How can a binder hold a surface that is greasy in the middle and charged at the edges? Our target, a DUF5076 domain-containing protein from Caulobacter, poses that problem: a helix displays methionines between an arginine and an aspartate, beside loops that mix polar and nonpolar side chains. Everything that follows, structures and outcomes alike, comes from computer prediction and has had no experimental test.

The target sequence is: MKEQPIPDAAERDPAAMELARIWVAEHGLHCALRIGAYDETPIDEARAWGMMLADLLRHLGRGLSDYYRRDPVEVVDVLLEAIRDELATPSSPVEGGLVRTREDDQDLAHPKAH

The binder is a nanobody, and it starts as: QVQLQESGGGLVQAGGSLRLSCAGSGRLSDIHFMAWFRQAPGKEREFVSSIAWYSGGTVYRDSVKGRFTIARDNAANAVYLQMNSLKPEDTAVYYCAAFNIYTRKMYWGQGTQVTVSS

Predicted complex (target, then binder):
Amino acid sequence: MKEQPIPDAAERDPAAMELARIWVAEHGLHCALRIGAYDETPIDEARAWGMMLADLLRHLGRGLSDYYRRDPVEVVDVLLEAIRDELATPSSPVEGGLVRTREDDQDLAHPKAH
Amino acid sequence: QVQLQESGGGLVQAGGSLRLSCAGSGRLSDIHFMAWFRQAPGKEREFVSSIAWYSGGTVYRDSVKGRFTIARDNAANAVYLQMNSLKPEDTAVYYCAAFNIYTRKMYWGQGTQVTVSS
């Protein structure tokens, strides 16, 4: 099994919530995403996801900088530039290889939370 | 815990201005957004404006864009709403709010009344 382990903090915290499963499979990136966790709040879930993704980016930057012995500020700058470039041209050859999202249909079938 | 206290509400003629203040205390390091909401009698509470607490990014409801300005003062742990060109439709109780994206906990102030007479 190639699944990543559950972080210790998530095992300790009974209120822990898994936000995403992200897999490289069948020549693409496949995601199961928890959508709707903010339904009972007045907050724009997209803005909340943006901040959570920024935290993920900082975690990734720290991991990459430690592994490759690079400046963490430089690594985060590289990550941000790559993200911006890829979003600006989503029809790039790299983009055409991604299978996006039949998994997103499962969000419509799963609990709409409350 | 975070506690919020609004001030600056009152009665003003259409076309006038008011500045609302929201003082925060407690564990503000846990907050990601500060916001203003409003509720007119018989209506649901509606979003007015928000500011990302650390980056300063702002969002406005379309009907207040260009008339209202949200600002923060990190040193005073405060958020402000400058309201210009006020209309009778802006009459409501205005609530300050703070939000943590991980716990999804919303903290509310008690509200301050704004009344715009024609």
């Amino acid at each position: 099994m190639k699944e990543q382990p559950i972080p210790d903090a998530a095992e300790r915290d009974p209120a822990a919530m898994e936000l995403a499963r992200i897999w490289v499979a069948e020549h693409g990136l496949h995601c199961a995403l928890r959508i709707g966790a903010y339904d009972e709040t007045p907050i724009d879930e997209a803005r909340a996801w943006g901040m959570m993704l920024a935290d993920l980016l900082r975690h990734l930057g720290r991991g990459l900088s430690d592994y490759y012995r690079r400046d963490p500020v430089e690594v985060v700058d590289v990550l941000l530039e790559a993200i911006r470039d890829e979003l600006a041209t989503p029809s790039s050859p790299v983009e055409g290889g991604l299978v996006r999202t039949r998994e997103d249909d499962q969000d419509l079938a799963h609990p709409k939370a409350h | 815990q975070v506690q919020l206290q609004e001030s600056g509400g009152g009665l003003v003629q259409a076309g006038g201005s008011l500045r609302l203040s929201c003082a925060g205390s407690g564990r503000l390091s846990d907050i990601h957004f500060m916001a203003w909401f409003r509720q007119a009698p018989g209506k649901e509470r509606e979003f007015v404006s928000s500011i990302a607490w650390y980056s300063g990014g702002t969002v406005y409801r379309d009907s207040v864009k260009g008339r209202f300005t949200i600002a923060r003062d990190n040193a005073a742990n405060a958020v402000y709403l400058q309201m210009n060109s006020l209309k009778p439709e802006d009459t409501a109780v205005y609530y300050c709010a703070a939000f943590n994206i991980y716990t999804r906990k919303m903290y509310w102030g008690q509200g301050t009344q704004v009344t715009v007479s024609s």

Numbering is sequential along each chain rather than by an antibody scheme, and edits are always to the binder. The target offers R47, A48, M51, M52 and D55 in helix, and M17, A37, Y38, E40, T41, P42 and I43 in loops. Each variant is built on and compared with the current lead, initially the starting design.

M106 in CDR3 rests against target P42 and I43. Is M106Y predicted to be a stronger binder, a weaker one, or no different? Much weaker. The model no longer places the nanobody with confidence. Perhaps a rigid ring cannot settle where flexible methionine does, at least in this starting context.

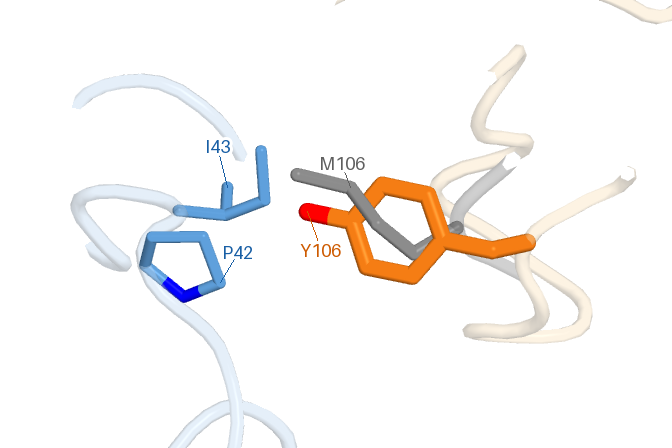
M106Y beside target P42 and I43, with the old side chain gray, the new one orange and target residues blue. These views use one predicted model apiece and draw its polar contacts as dashes; some don't hold up in repeat predictions, and the text doesn't count them.

In CDR3, F99 lies against target Y38, T41 and I43, while Y102 touches target M52 and hydrogen-bonds to D55. Would you call F99R/Y102R beneficial, detrimental or neutral? The prediction is strongly detrimental, with no reliable binding arrangement. Putting charges against nonpolar surface may be costly, though we cannot apportion the blame.

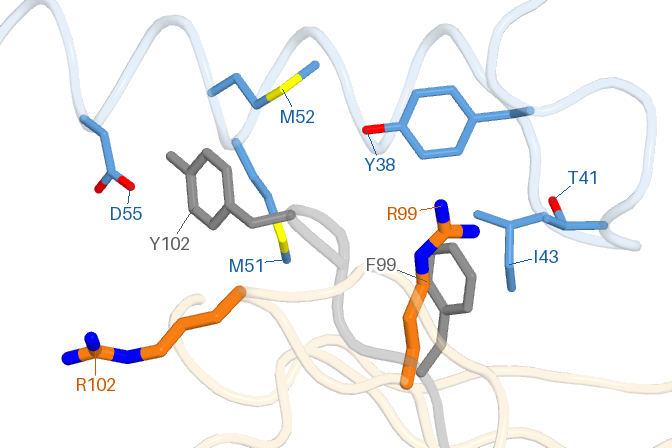
F99R/Y102R laid onto the earlier design's pose, near target Y38, I43, M52 and D55.

R104 in CDR3 touches target M17, A37 and Y38 and hydrogen-bonds to the A37 backbone. What happens to binding with R104Y? It is predicted to fall. Tyrosine reaches the same neighbors but loses the hydrogen bond, suggesting that arginine's polar tip matters.

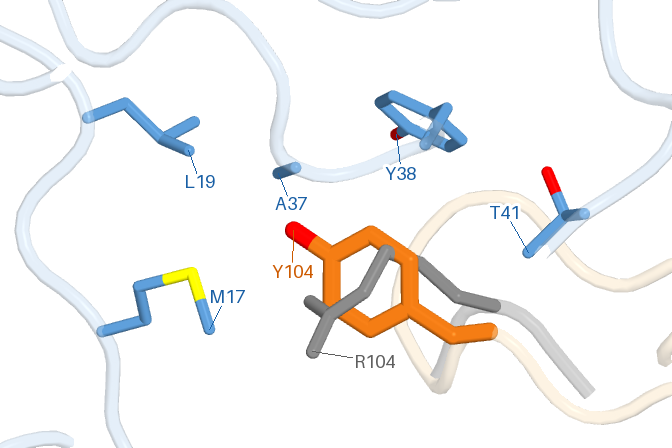
R104Y near target M17, A37 and Y38.

Take that same arginine, with its bond to target A37. Does R104P bind more strongly, more weakly, or the same? Far more weakly, by prediction, and its placement becomes uncertain. Proline has no hydrogen-bond donor and little reach, and may also constrain the loop.

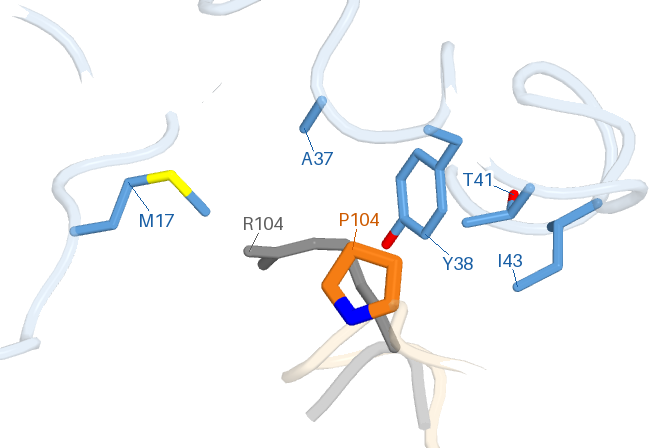
R104P with target M17, A37 and Y38.

Return to F99, the ring against target Y38, T41 and I43. Is F99L helpful, harmful or neutral? Harmful to predicted binding. Leucine keeps only I43, so being hydrophobic seems insufficient without the breadth of the ring.

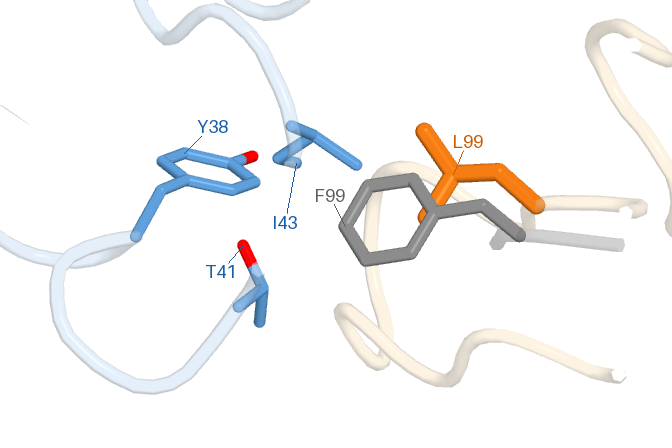
F99L beside target Y38, T41 and I43.

H32 in CDR1 touches target M51, and V59 in CDR2 leans on target R47. Where does binding go with H32I/V59Y? The model sends it sharply down and finds no dependable pose. Tyrosine might crowd R47, or isoleucine might disturb CDR1, but the pair leaves the cause open.

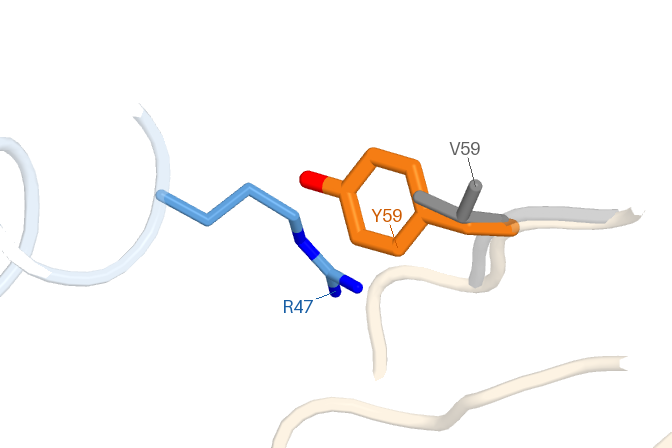
V59Y laid onto the earlier design's pose, beside target R47.

F33 in CDR1 lies against target R47 and M51, while G57 in CDR2 only grazes R47. Is F33E/G57S stronger, weaker or unchanged? Stronger, in the prediction, and it becomes the current lead. E33 keeps both neighbors and forms a salt bridge with R47, while the S57 backbone hydrogen-bonds to that arginine. Elsewhere, binder H32 leaves target M51, S50 loses its bond to R47, and F99 leaves T41. Polar partners for R47 plausibly outweigh these losses, though neither edit can claim the gain alone.

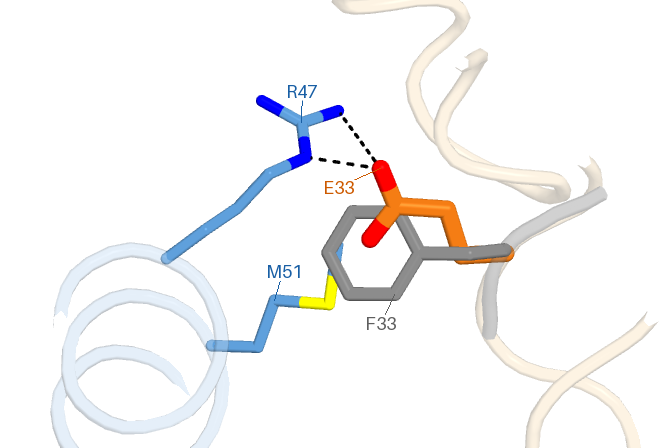
F33E beside target R47 and M51.

F99 now touches target Y38 and I43, and R104 still holds target M17, A37 and Y38. Which word fits F99I/R104P: beneficial, detrimental or neutral? Detrimental, says the model. I99 retains only I43, and P104 only Y38, without the bond to A37. Both edits thin the hold on the target's loops, which probably explains the decline.

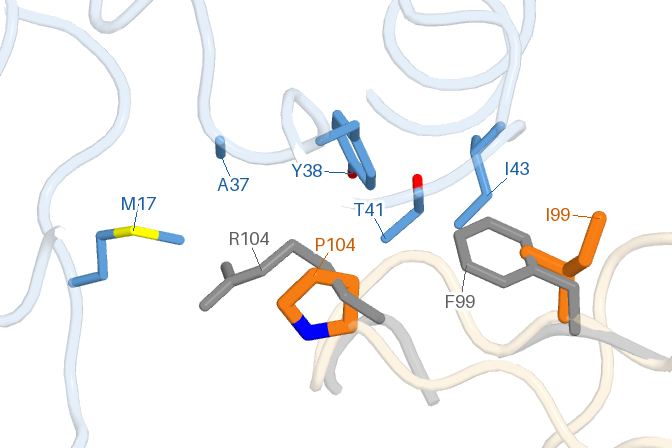
F99I/R104P near target M17, A37, Y38 and I43.

I101 in CDR3 nestles against target A48, M51 and M52, and its backbone hydrogen-bonds to Y38. What does I101L do to binding? It likely lowers it. Leucine preserves all of this and even adds packing against Y38, while binder E33 slips off target M51. The contacts hardly explain the result, though isoleucine's branching may fit better.

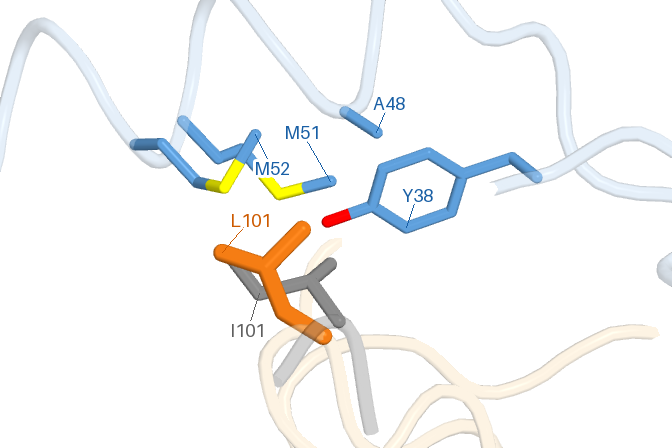
I101L among target Y38, A48, M51 and M52.

D30 in CDR1 has no steady partner, A52 in CDR2 just brushes target R47 and M51, and M106 meets target P42 and I43. Where would you place D30E/A52F/M106Y: stronger, weaker or unchanged? It is predicted stronger, and all three edits enter the current lead. E30 remains without a partner, F52 lies against R47 and M51, and Y106 meets T41 and P42. Binder H32 regains target M51, F99 trades Y38 for P42, and E33 keeps its salt bridge but loses its packing. The new rings may cover the site better, although this variant cannot separate the edits. Notice that M106Y fared badly alone on the starting design, so its surroundings appear to matter.

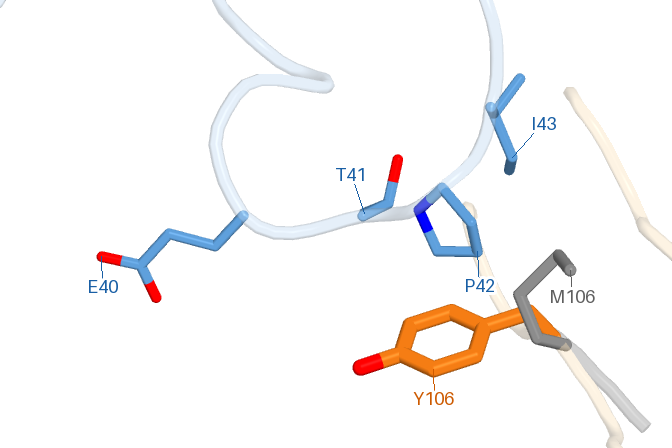
M106Y beside target E40, T41, P42 and I43.

G56 in CDR2 makes no lasting contact with the target. Is G56D an asset, a liability or neither? An asset for predicted binding, and the current lead takes it on. D56 makes no lasting contact either, but neighboring S57 gains another hydrogen bond to target R47. The effect seems indirect, perhaps through loop shape or added negative charge on the side facing that arginine.

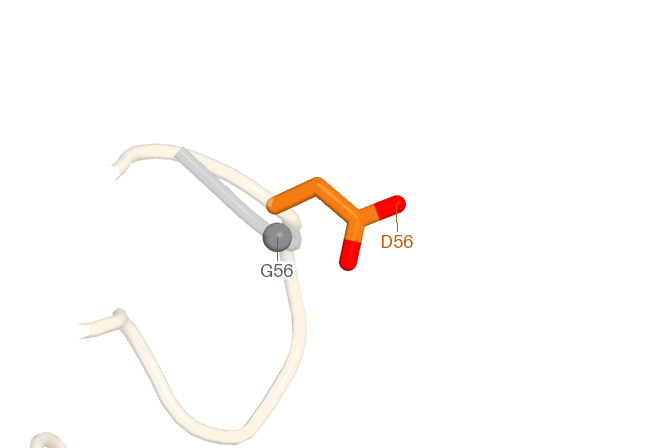
G56D, with no target residue close enough to be drawn.

Y102 still covers target M52 and hydrogen-bonds to D55. What becomes of binding with Y102Q? It is expected to drop steeply, and the model cannot settle on a pose. Glutamine can donate hydrogen bonds, but probably cannot match a ring that covers the methionine while positioning a hydroxyl for the aspartate.

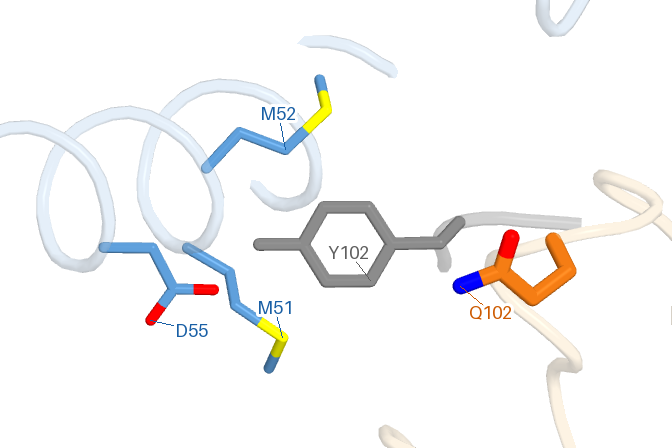
Y102Q laid onto the earlier design's pose, near target M51, M52 and D55.

Binder F52 lies across target R47 and M51. Does F52V come out stronger, weaker or level? Much weaker, as modelled. Valine scarcely reaches either residue. Binder F99 and framework W108 also leave target P42, while binder E33 picks up I43 and framework F47 picks up P42. The ring seems both to fill space and to steady the whole interface.

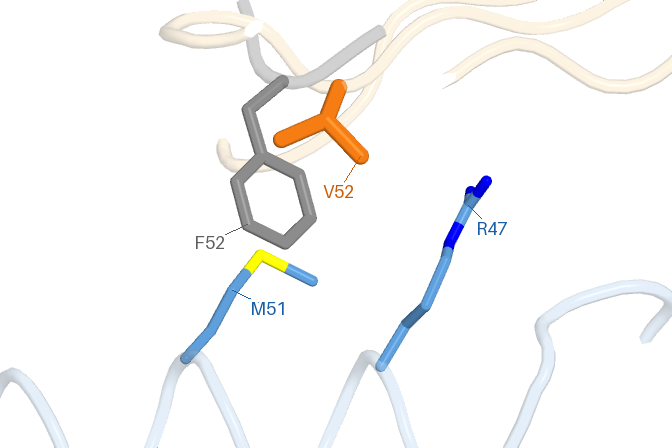
F52V beside target R47 and M51.

Y106 sits against target T41 and P42. Is restoring methionine, Y106M, beneficial, detrimental or neutral? Heavily detrimental in the prediction. Methionine returns to P42 and I43, giving up T41, and binder F99 loses P42. This isolates the tyrosine's value in the current lead, where it may help seat F99 as well. The preference at this position has reversed since the start.

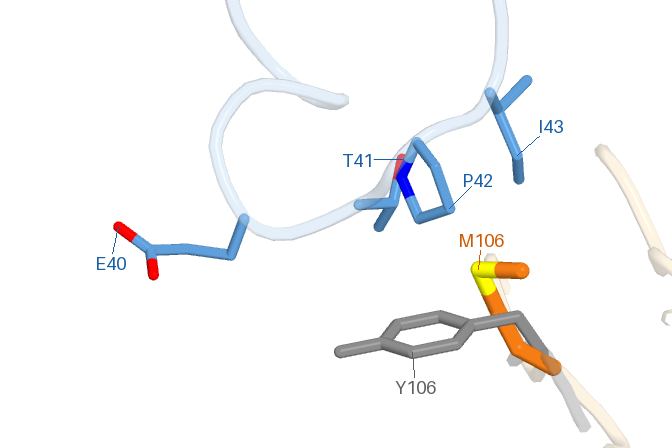
Y106M near target T41, P42 and I43.

F52 covers target R47 and M51, S57 hydrogen-bonds to R47, and Y106 meets target T41 and P42. How does binding respond to F52V/S57P/Y106M? Predicted binding falls a long way. V52 and P57 merely skim R47, M106 shifts to P42 and I43, and binder F99 leaves P42. Two of these edits are already costly alone, so proline's share is unknown, though the serine's hydrogen bonds are gone.

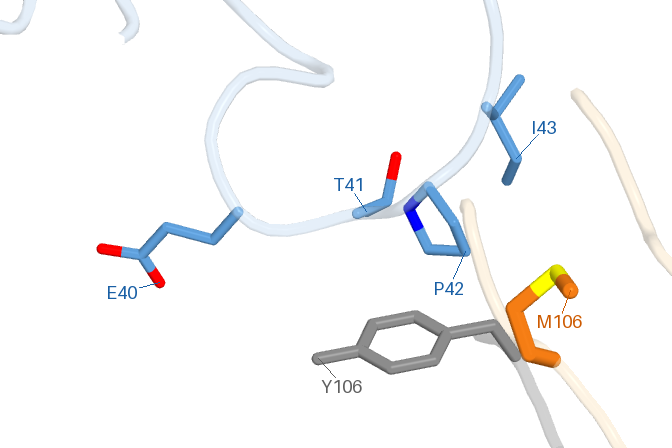
Y106M from this triple variant, with target T41, P42 and I43.

Binder I51 in CDR2 grazes target R47. In CDR3, F99 touches target P42 and I43, and N100 just reaches I43. Is I51T/F99W/N100I a tighter binder, a looser one, or the same? Far looser, the model predicts, with no trustworthy placement. Tryptophan may be too bulky, or the other edits may unsettle their loops, and we cannot tell which.

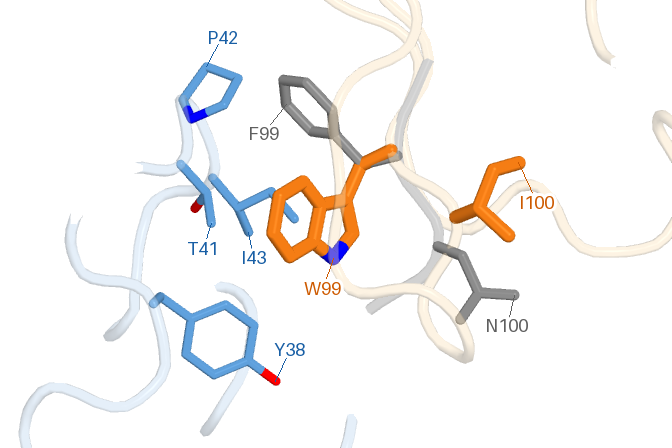
F99W/N100I laid onto the earlier design's pose, near target Y38, T41, P42 and I43.

Consider F52 on target R47 and M51, S57 bonded to R47, and I101 against target A48 and M51 with its backbone bonded to Y38. Does F52Y/S57K/I101F help, hurt or do nothing? It hurts predicted binding. Y52 keeps only R47, and K57 has no steady contact. F101 keeps isoleucine's contacts and adds I43 and R47, evidently not enough to rescue the combination. Trading hydrogen bonds for a positive charge near an arginine is one plausible cost.

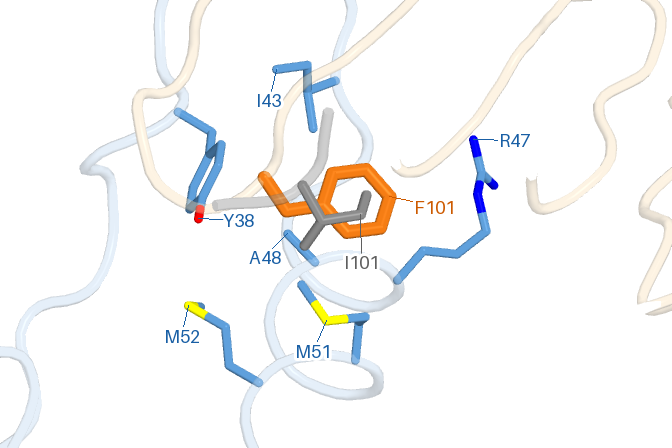
I101F among target Y38, I43, R47, A48 and M51.

I101 bonds through its backbone to target Y38 and touches A48 and M51, while Y102 spans target M52 and D55. Which way does binding move with I101P/Y102W? Far down, by prediction, and the complex becomes uncertain. Proline has no backbone NH to donate and tryptophan lacks the hydroxyl, so either could break a polar anchor.

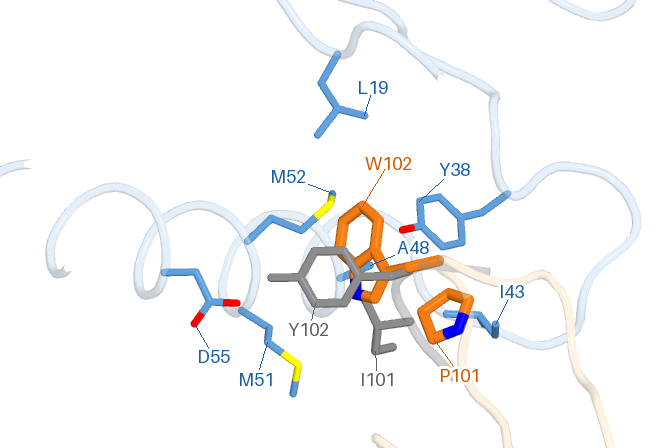
I101P/Y102W laid onto the earlier design's pose, near target Y38, M51, M52 and D55.

In CDR2, I51 lightly brushes target R47, F52 covers target R47 and M51, and S57 hydrogen-bonds to R47. Would you expect I51L/F52L/S57P to be stronger, weaker or unchanged? The model makes it much weaker and cannot dock it convincingly. Losing the ring and the serine together probably strips support from R47, although no single edit is isolated.

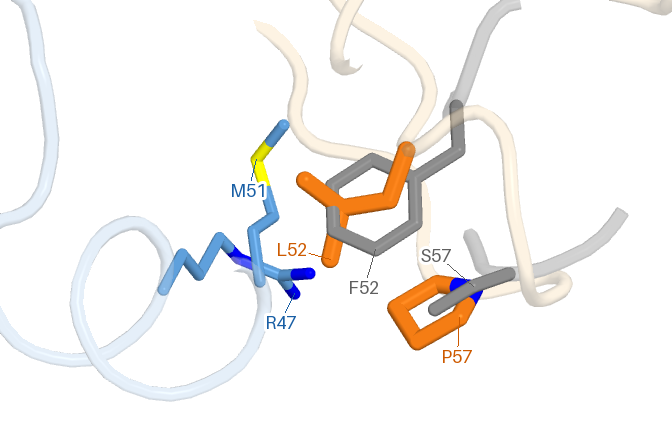
F52L/S57P beside target R47 and M51.

The best design overall is therefore the lead carrying D30E/F33E/A52F/G56D/G57S/M106Y. It is predicted to bind far better than the start, with a confidently modelled interface.

Its sequence is: QVQLQESGGGLVQAGGSLRLSCAGSGRLSEIHEMAWFRQAPGKEREFVSSIFWYSDSTVYRDSVKGRFTIARDNAANAVYLQMNSLKPEDTAVYYCAAFNIYTRKYYWGQGTQVTVSS

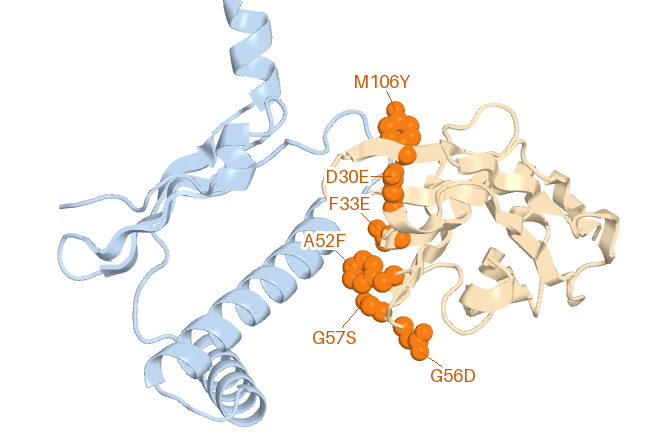
The whole final complex, with the target pale blue, the binder pale orange and side chains that differ from the start as orange spheres.

So what does this target want? Around its R47, the predictions favor a binder that supplies both polar partners and cover: a salt bridge from E33, hydrogen bonds from S50 and S57, and packing from V59 and the F52 ring. That ring also shares target M51 with binder H32 and I101. Aspartate at binder position 56 appears to help without touching the target, while the value of E30 is unresolved.

In CDR3, they favor isoleucine at 101, with its backbone bonded to target Y38, tyrosine at 102 to span target M52 and D55, and arginine at 104 to reach the target's A37 backbone. The target's loop from T41 to I43 suits aromatic company from binder F99 and Y106, with framework F37 and W108 also on P42. Tyrosine at 106, however, is favored only alongside the other retained edits.

The predictions argue against shrinking the rings at binder positions 52 and 99, giving up the hydrogen bonds at 102 and 104, and assuming that a similar side chain will serve at 101. Every variant that introduces a proline or a positive charge also fares worse, though mostly in combinations that leave the cause uncertain.